# Designing a nanobody against a putative addiction module antidote protein

How can one binder cover exposed hydrophobic side chains while accommodating the charges around them? Burying a nonpolar surface is generally favorable, but taking water away from a carboxylate is costly unless a polar partner replaces it. Our target, a bacterial putative addiction module antidote protein, poses this problem at a site where aromatic and aliphatic residues lie among several acidic ones.

Target sequence: MELKEFDIADYLDSPEVIAEYLSQILEDGDPAELVDALGDVARATGMSHIAELTGLGRESLYKTFKEGTQPRFDTVVKVLKAAGLQLTIVPARHARASGGSSQGLG

Starting nanobody (VHH): EVQLVESGGGLVQPGRSLTLSCAASGFTSSSGAMGWYRQAPGKQRELVAAIKHGFIYYADSVKGRFTISRDNAKNSIYLQMNSLRPEDTALYYCARIDYGDGDRPTVWGQGTQVTVSS

Modelled complex:
Amino acid sequence: MELKEFDIADYLDSPEVIAEYLSQILEDGDPAELVDALGDVARATGMSHIAELTGLGRESLYKTFKEGTQPRFDTVVKVLKAAGLQLTIVPARHARASGGSSQGLG
Amino acid sequence: EVQLVESGGGLVQPGRSLTLSCAASGFTSSSGAMGWYRQAPGKQRELVAAIKHGFIYYADSVKGRFTISRDNAKNSIYLQMNSLRPEDTALYYCARIDYGDGDRPTVWGQGTQVTVSS
């Protein structure tokens, strides 16, 4: 019996969804998971379009985001921009603060 | 060899809960997408829920009732099925899902039967 193959790229259909996907990985995952996820984002955005913007060949892009690779940071930035995202640095207050403990008066 | 083993199926009354488990061997479950599919009698196999990294997908028919989760230490995924209905009756399959270039074929478990009946 033939079944439609699930590809997460088919569900990464807006910059908002992509940002949430990548942000959750950055919160809980390791850097290698981010590289793999950028491959998903590149496929969602369009590999031919990403190749045009990065100046890389399409085959090189598939290899760039394969398991165990370490893409150049400028390539990472170009993929994010093509997906409609921008990098922003915020303080790690939640990571340093014990913000999971709250005391409300009920 | 890559294997997936499902467990936890059974016969339950409507409104009750079940937890399905899927143990993976021969690969690391966090390196790809994992999912639960189901096939009811006379129907096509359908995707119920999937998980990859921090992304979770649910079919509309199960949103709010089913929860997929992953335990990387046990190389396993789970499907918590709450508020079960007769239309949830199906053979449930765990799968490792190829995600793009086709480097890894989709792997299926044997399936575990869930029957929701009075």
């Amino acid at each position: 019996m033939e079944l439609k193959e699930f590809d997460i790229a088919d569900y990464l259909d807006s910059p908002e969804v992509i940002a949430e996907y990548l942000s959750q990985i950055l919160e809980d995952g390791d850097p290698a998971e981010l590289v793999d996820a950028l491959g998903d984002v590149a496929r969602a955005t369009g590999m031919s379009h990403i190749a045009e913007l990065t100046g890389l060949g399409r085959e090189s892009l598939y290899k760039t985001f394969k398991e165990g690779t370490q893409p150049r940071f400028d390539t990472v930035v170009k993929v994010l921009k093509a997906a409609g995202l921008q990098l922003t640095i915020v303080p790690a207050r939640h990571a340093r603060a014990s913000g999971g403990s709250s005391q409300g008066l009920g | 060899e890559v294997q997936l083993v499902e467990s936890g199926g059974g016969l339950v009354q409507p409104g009750r809960s079940l937890t399905l488990s899927c143990a993976a061997s021969g690969f690391t479950s966090s390196s790809g997408a994992m999912g639960w599919y189901r096939q009811a009698p006379g129907k096509q196999r359908e995707l119920v829920a999937a998980i990859k990294h921090g992304f979770i997908y649910y079919a509309d028919s199960v949103k709010g009732r089913f929860t997929i989760s992953r335990d990387n230490a046990k190389n396993s995924i789970y499907l918590q099925m709450n508020s079960l209905r007769p239309e949830d009756t199906a053979l449930y399959y765990c799968a490792r899902i190829d995600y793009g270039d086709g480097d890894r074929p989709t792997v299926w478990g044997q399936g575990t039967q869930v029957t929701v009946s009075s």

All structures and changes in binding are computed predictions, unconfirmed by measurement. Numbering runs sequentially along each chain, with no antibody scheme. Substitutions are always in the binder, and each trial is compared with the parent, the best design so far.

## Trial 1

If G54K and R104L are introduced, binding is predicted to improve. In CDR2, Gly54 only grazes target Gln24, whereas lysine lies against target Gln24 and Ile25 and forms a salt bridge with Asp28. In CDR3, Leu104 gives up arginine's salt bridge to target Glu67. Lysine's long, positively tipped chain plausibly outweighs that loss, although neither substitution is tested alone. Both are carried forward.

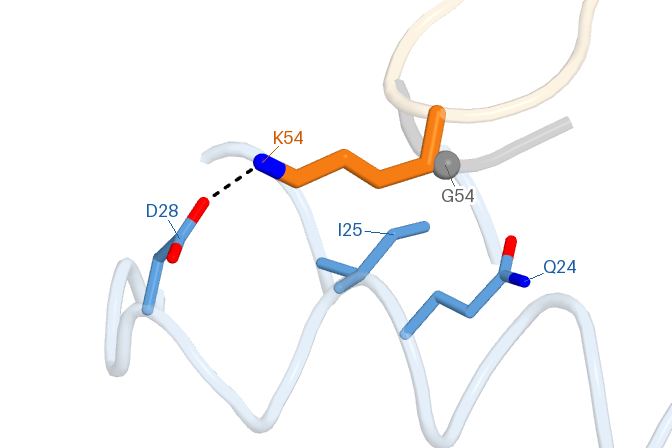
G54K beside target Gln24, Ile25 and Asp28, with the old side chain gray, the new one orange and target residues blue. Here and below, any dashes link polar atoms that lie close in one sampled model; a bond that most other predictions lack is treated as absent in the text.

## Trial 2

Against the parent, F55A with G100L is predicted to make a poorer binder. The CDR2 ring of Phe55 touches target Phe6, Ile8, Tyr11 and Tyr21, while alanine reaches only Tyr21. Leu100 in CDR3 adds contacts with target Gly39, Arg43 and Phe65, apparently too little to repay uncovering that hydrophobic patch. The parent stays.

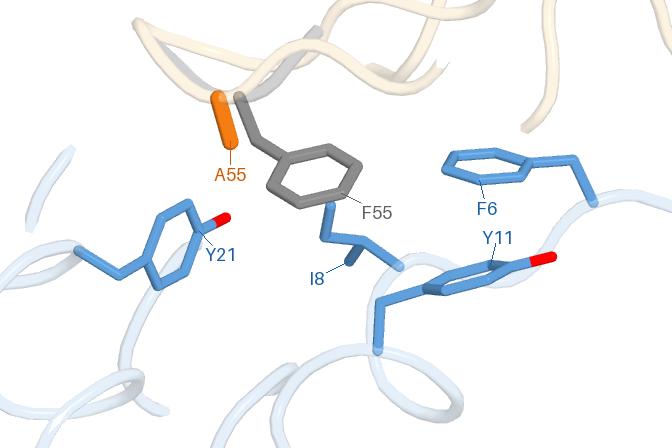
F55A with target Phe6, Ile8, Tyr11 and Tyr21.

## Trial 3

Comparing F55Y, I97M and Y99W with the parent gives the parent a large predicted advantage. In the parent, Phe55 covers the hydrophobic patch, while in CDR3 Ile97 touches target Glu5 and Phe6, and Tyr99 hydrogen-bonds to the target's Phe6 backbone. Larger aromatics may crowd these sites, but the variant cannot be placed reliably, so its contacts are unknown.

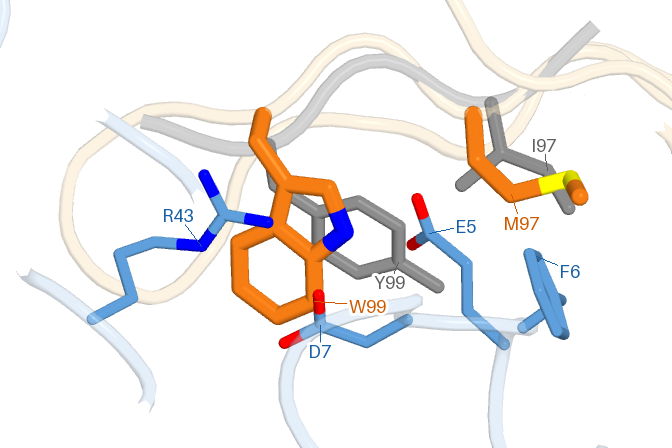
Y99W and I97M with target Glu5, Phe6, Asp7 and Arg43.

## Trial 4

A33R and K54Q leave the modelled hold on the target far looser. No dependable pose emerges. Ala33 in CDR1 normally sits against target Phe6, where a long, charged arginine may fit badly, and neutral glutamine cannot reproduce Lys54's salt bridge to target Asp28. Either could contribute.

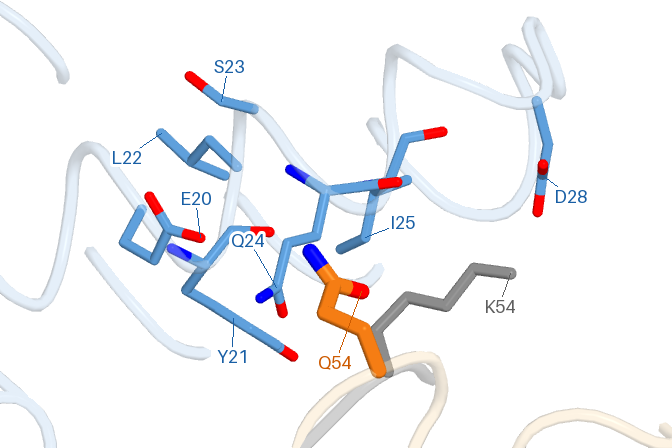
K54Q, laid onto the parent's pose, near target Gln24, Ile25 and Asp28.

## Trial 5

With S30T and Y99L, the predicted verdict is essentially no change. Position 30 in CDR1 stays at the fringe, near target Glu67. Leu99 loses tyrosine's hydrogen bond to target Phe6, but still touches target Asp7 and makes a backbone hydrogen bond to Arg43, which may compensate. The parent is retained.

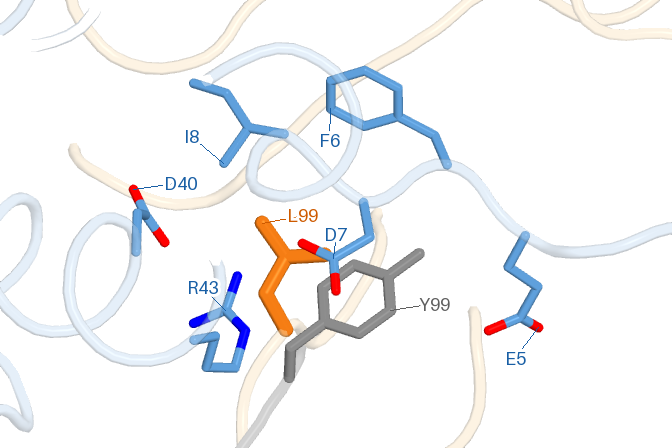
Y99L with target Phe6, Asp7 and Arg43.

## Trial 6

Y57K and T106V are predicted to leave the binder about as good as the parent. Lys57 in CDR2 rests on target Tyr11 as tyrosine does, suggesting that this contact needs no ring. In CDR3, Val106 trades threonine's hydrogen bond with target Glu5 for simple packing. Neither substitution is kept.

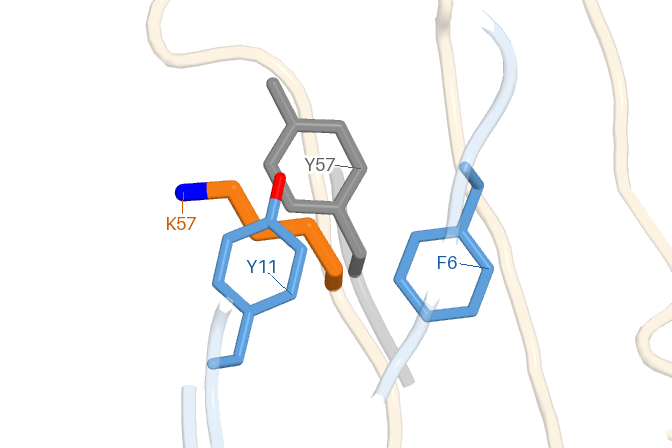
Y57K with target Phe6 and Tyr11.

## Trial 7

Between the A33V, Y99I variant and the parent, the computed advantage goes to the parent. Val33 still meets target Phe6. Ile99 keeps target Asp7 but loses Arg43 and the Phe6 backbone bond, without the replacement bond that leucine finds. Binder His53 also loses its hydrogen bond to target Glu33, so the cost may be spread across several sites.

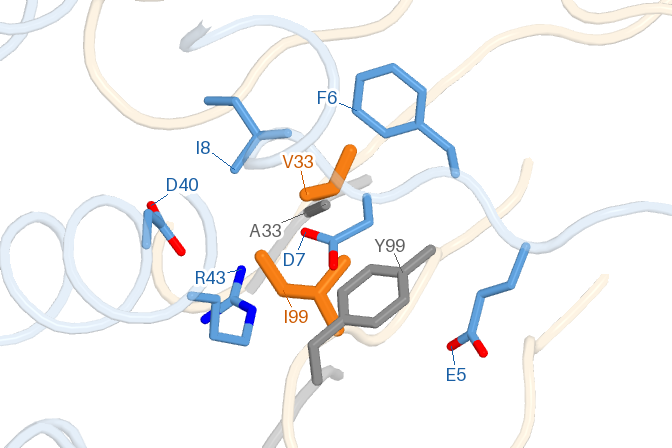
Y99I and A33V with target Phe6, Asp7 and Arg43.

## Trial 8

K54E, Y99F and D101K leave the predicted grip much looser. Glu54 would face target Asp28 with a like charge, Phe99 lacks tyrosine's hydrogen-bonding hydroxyl, and Lys101 reverses a CDR3 charge beside target Tyr62. These are inferences from the parent, since the variant has no trustworthy pose.

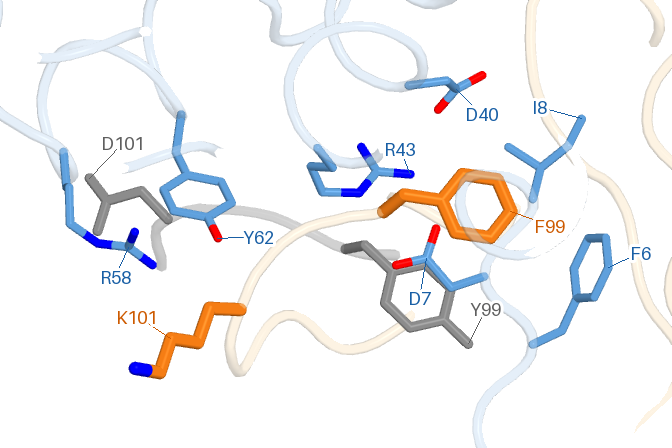
Y99F and D101K with target Phe6, Arg43, Arg58 and Tyr62.

## Trial 9

If Y57H, D101S and P105E are introduced, the expected result is better binding. His57 preserves the contact with target Tyr11, Ser101 lets go of target Tyr62, and CDR3 position 105 has no lasting contact before or after. These local changes do not explain the gain. Elsewhere, binder Ser31 gains a hydrogen bond to target Asp36, and Leu104 settles against target Glu5, so the effect may be indirect. All three substitutions enter the parent.

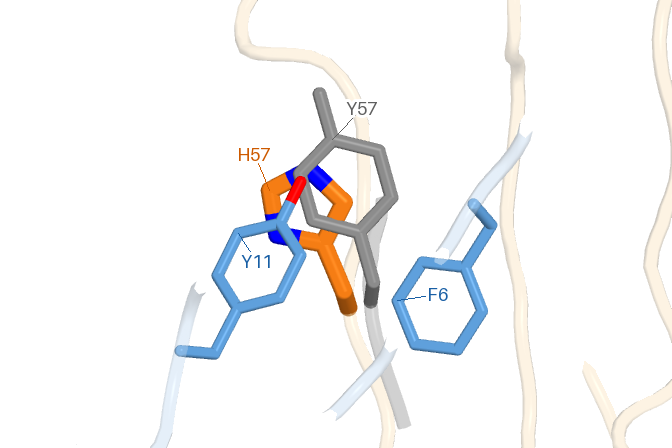
Y57H with target Phe6 and Tyr11.

## Trial 10

Against the parent, K52M and H57T are predicted to give a far poorer binder. Lys52 in CDR2 lies along target Ile8 and forms salt bridges with Asp36 and Asp40. Methionine keeps only the Ile8 contact, and neighboring His53 loses packing against target Asp36 and Ala37. Thr57 still touches target Tyr11 and adds Phe6, making the missing charge the likelier cause.

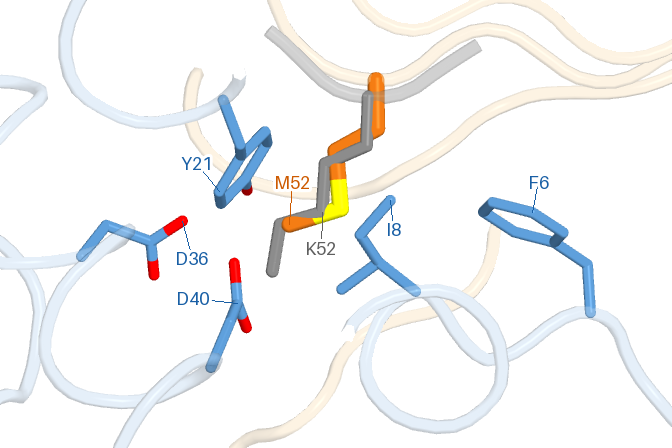
K52M with target Ile8, Asp36 and Asp40.

## Trial 11

Set I97L and G100S against the parent, and the predicted advantage goes to the variant. Ile97 only brushes target Phe6 in this parent, whereas Leu97 packs against target Glu5. That glutamate also gains hydrogen bonds from binder Tyr37 and Tyr99, the latter to its backbone, and contact with framework Trp108. Position 100 stays marginal, so a better fit around target Glu5 may explain the gain, despite binder Ser31 losing its hydrogen bonds. Both substitutions are carried forward.

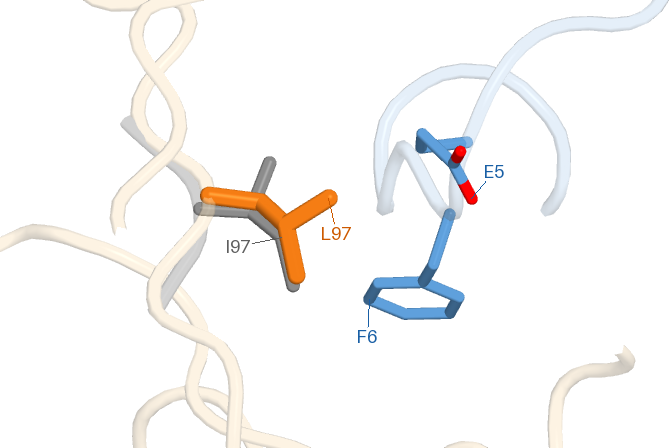
I97L with target Glu5 and Phe6.

## Trial 12

S29G and S31P leave the computed hold far looser. Gly29 loses serine's hydrogen bond to target Glu67, and Pro31 makes no stable contact. Binder Tyr37 also loses its bond to target Glu5, and Trp108 its packing there. Glycine frees a backbone and proline constrains it, so CDR1 may change shape.

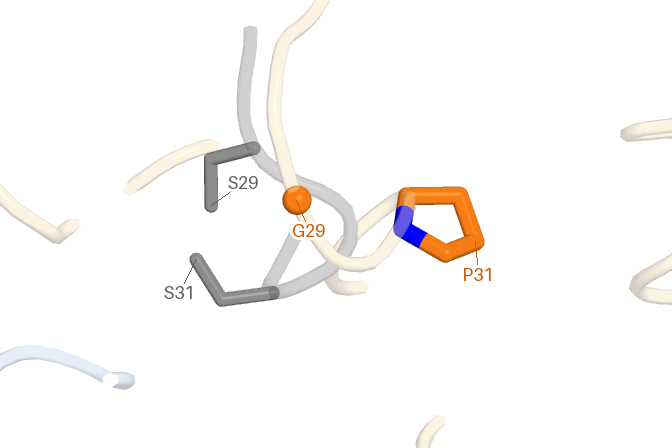
S31P and S29G, with the parent laid onto the new pose and no target residue near enough to draw.

## Trial 13

Introducing S31Q, K54L and S101D brings a large predicted impairment. Gln31 reaches target Glu33, Asp36 and Glu67, while Asp101 merely skims target Lys66. Leu54 retains target Gln24 but cannot pair with Asp28. The missing salt bridge is a plausible cause, though the whole pose shifts, which blurs attribution.

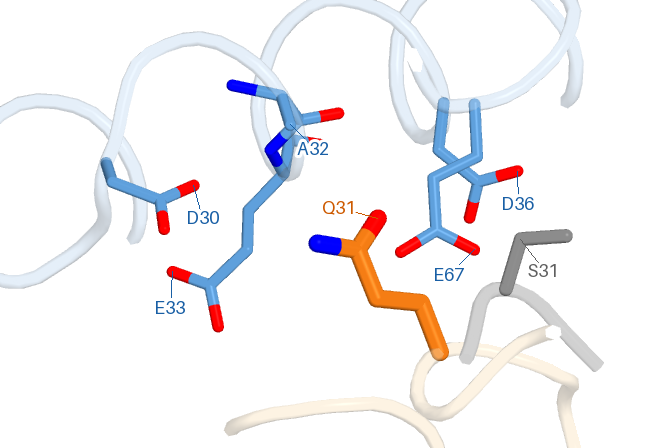
S31Q with target Glu33, Asp36 and Glu67.

## Trial 14

H53E, F55I and Y99K are predicted to produce a much poorer binder than the parent. Its position on the target is uncertain, so we reason from the old contacts. His53 in CDR2 hydrogen-bonds to target Glu33 and Asp36, which would probably repel glutamate. Ile55 removes a ring from the hydrophobic patch, and Lys99 would bring positive charge near target Arg43.

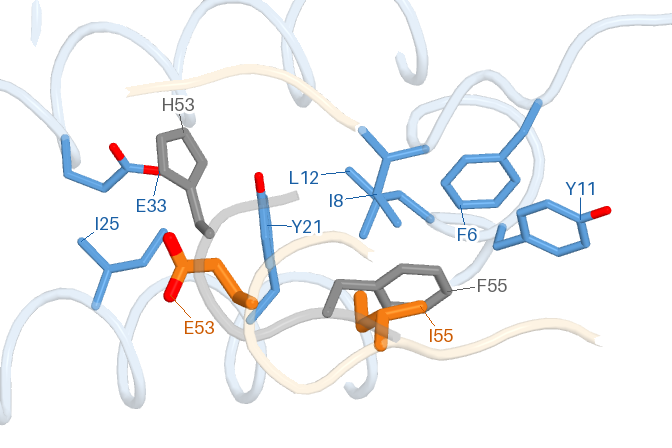
H53E and F55I with target Ile8, Tyr11, Tyr21 and Glu33.

## Trial 15

For S31W and Y99R versus the parent, predicted binding favors the parent. Trp31 spreads over target Glu33, Asp36 and Glu67. Arg99, however, loses tyrosine's bond to the target's Glu5 backbone and its packing against Phe6, Asp7 and Arg43. It sits close to target Arg43, where repulsion may add to the cost.

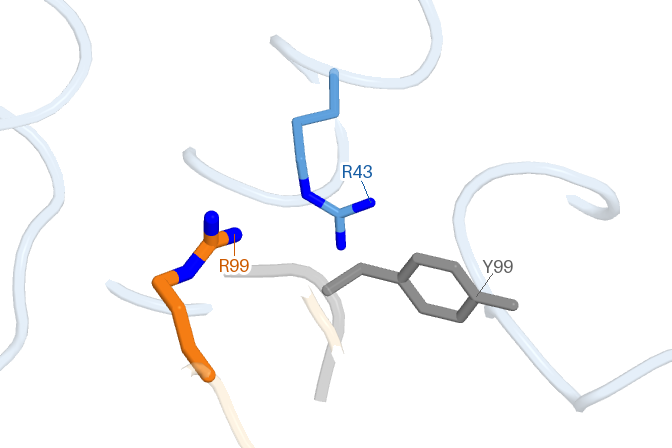
Y99R near target Arg43, with the parent laid onto the new pose.

## Trial 16

S29D, S31R and L97N leave the modelled grip looser. Arg31 forms salt bridges with target Asp30 and Glu67, but Asp29 loses serine's hydrogen bond to that glutamate. Asn97 exchanges packing against target Glu5 for a bond to the Phe6 backbone. The pose shifts and binder Tyr37 loses its hydrogen bonds, suggesting that new charge pairs need not repay a disturbed fit.

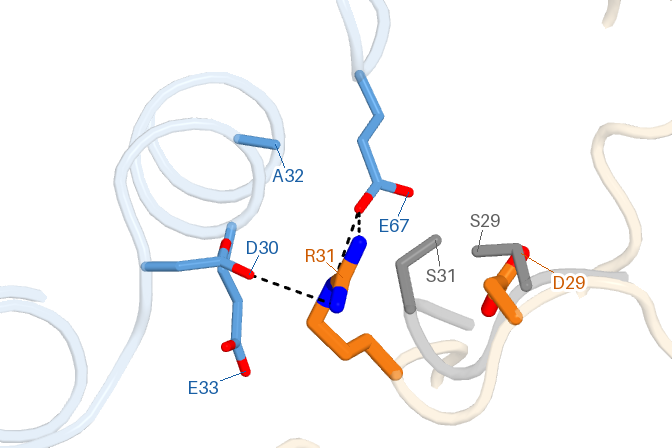
S31R and S29D near target Asp30, Glu33 and Glu67, with the parent laid onto the new pose.

## Trial 17

If K54R and G102L are introduced, binding is predicted to weaken. Arg54 keeps the salt bridge to target Asp28 and adds one to Glu33, while Leu102 in CDR3 gains packing against target Glu59 and Tyr62. Binder Tyr37 loses its bond to target Glu5, but the contacts do not clearly explain the result.

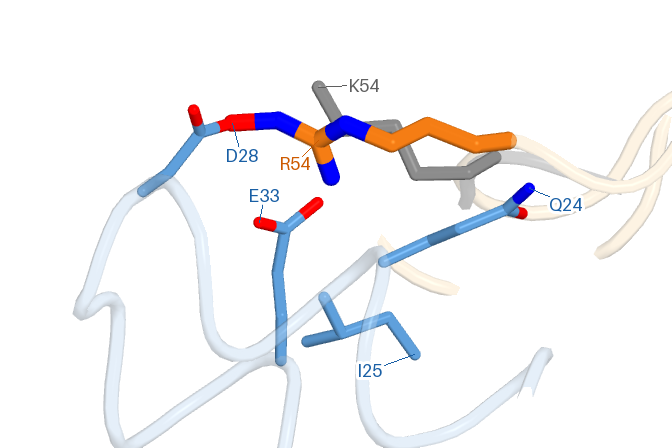
K54R with target Gln24, Asp28 and Glu33.

## The resulting design

The best design comes from trial 11 and carries G54K, Y57H, I97L, G100S, D101S, R104L and P105E. It is predicted to bind far better than the starting nanobody, with moderate confidence in the modelled interface.

Final sequence: EVQLVESGGGLVQPGRSLTLSCAASGFTSSSGAMGWYRQAPGKQRELVAAIKHKFIHYADSVKGRFTISRDNAKNSIYLQMNSLRPEDTALYYCARLDYSSGDLETVWGQGTQVTVSS

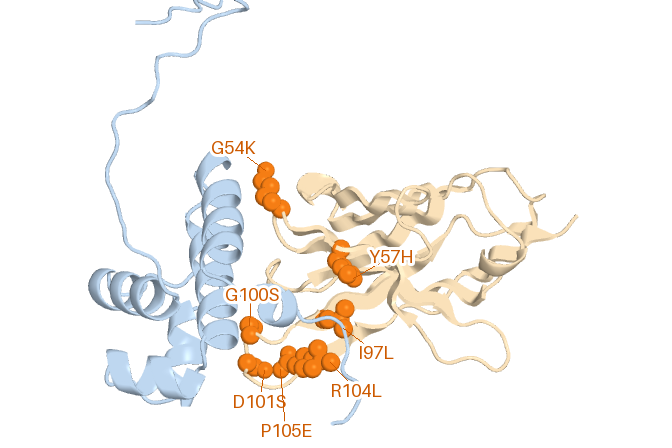
The final complex, with the target pale blue, the binder pale orange and side chains that differ from the start as orange spheres.

## What this target wants

Because substitutions always come in groups here, preferences at single positions are inferences. The predictions favor a CDR2 that matches both chemistries of the target's helices. Lys52 pairs with target Asp36 and Asp40, His53 hydrogen-bonds to target Glu33 and Asp36, and Lys54 reaches target Asp28. Beside them, Phe55 covers the hydrophobic patch. Position 57 is more permissive, accepting tyrosine, lysine or histidine against target Tyr11.

Along the target's N-terminal loop, the models favor compact nonpolar binder residues (Ala33, Leu47 and Ala50) against target Phe6, and Tyr37, Leu97, Tyr99 and Trp108 around target Glu5. Leucine also appears tolerable at position 99. In CDR1, Ser29 and Ser30 offer small hydrogen-bonding partners to target Glu67.

The predictions disfavor variants that remove the CDR2 lysines, put acids in their vicinity, replace Phe55, enlarge Ala33 or Ser31, or place a positive residue at position 99 beside target Arg43. Extra contacts at the rim do not reliably make up for disturbing this arrangement.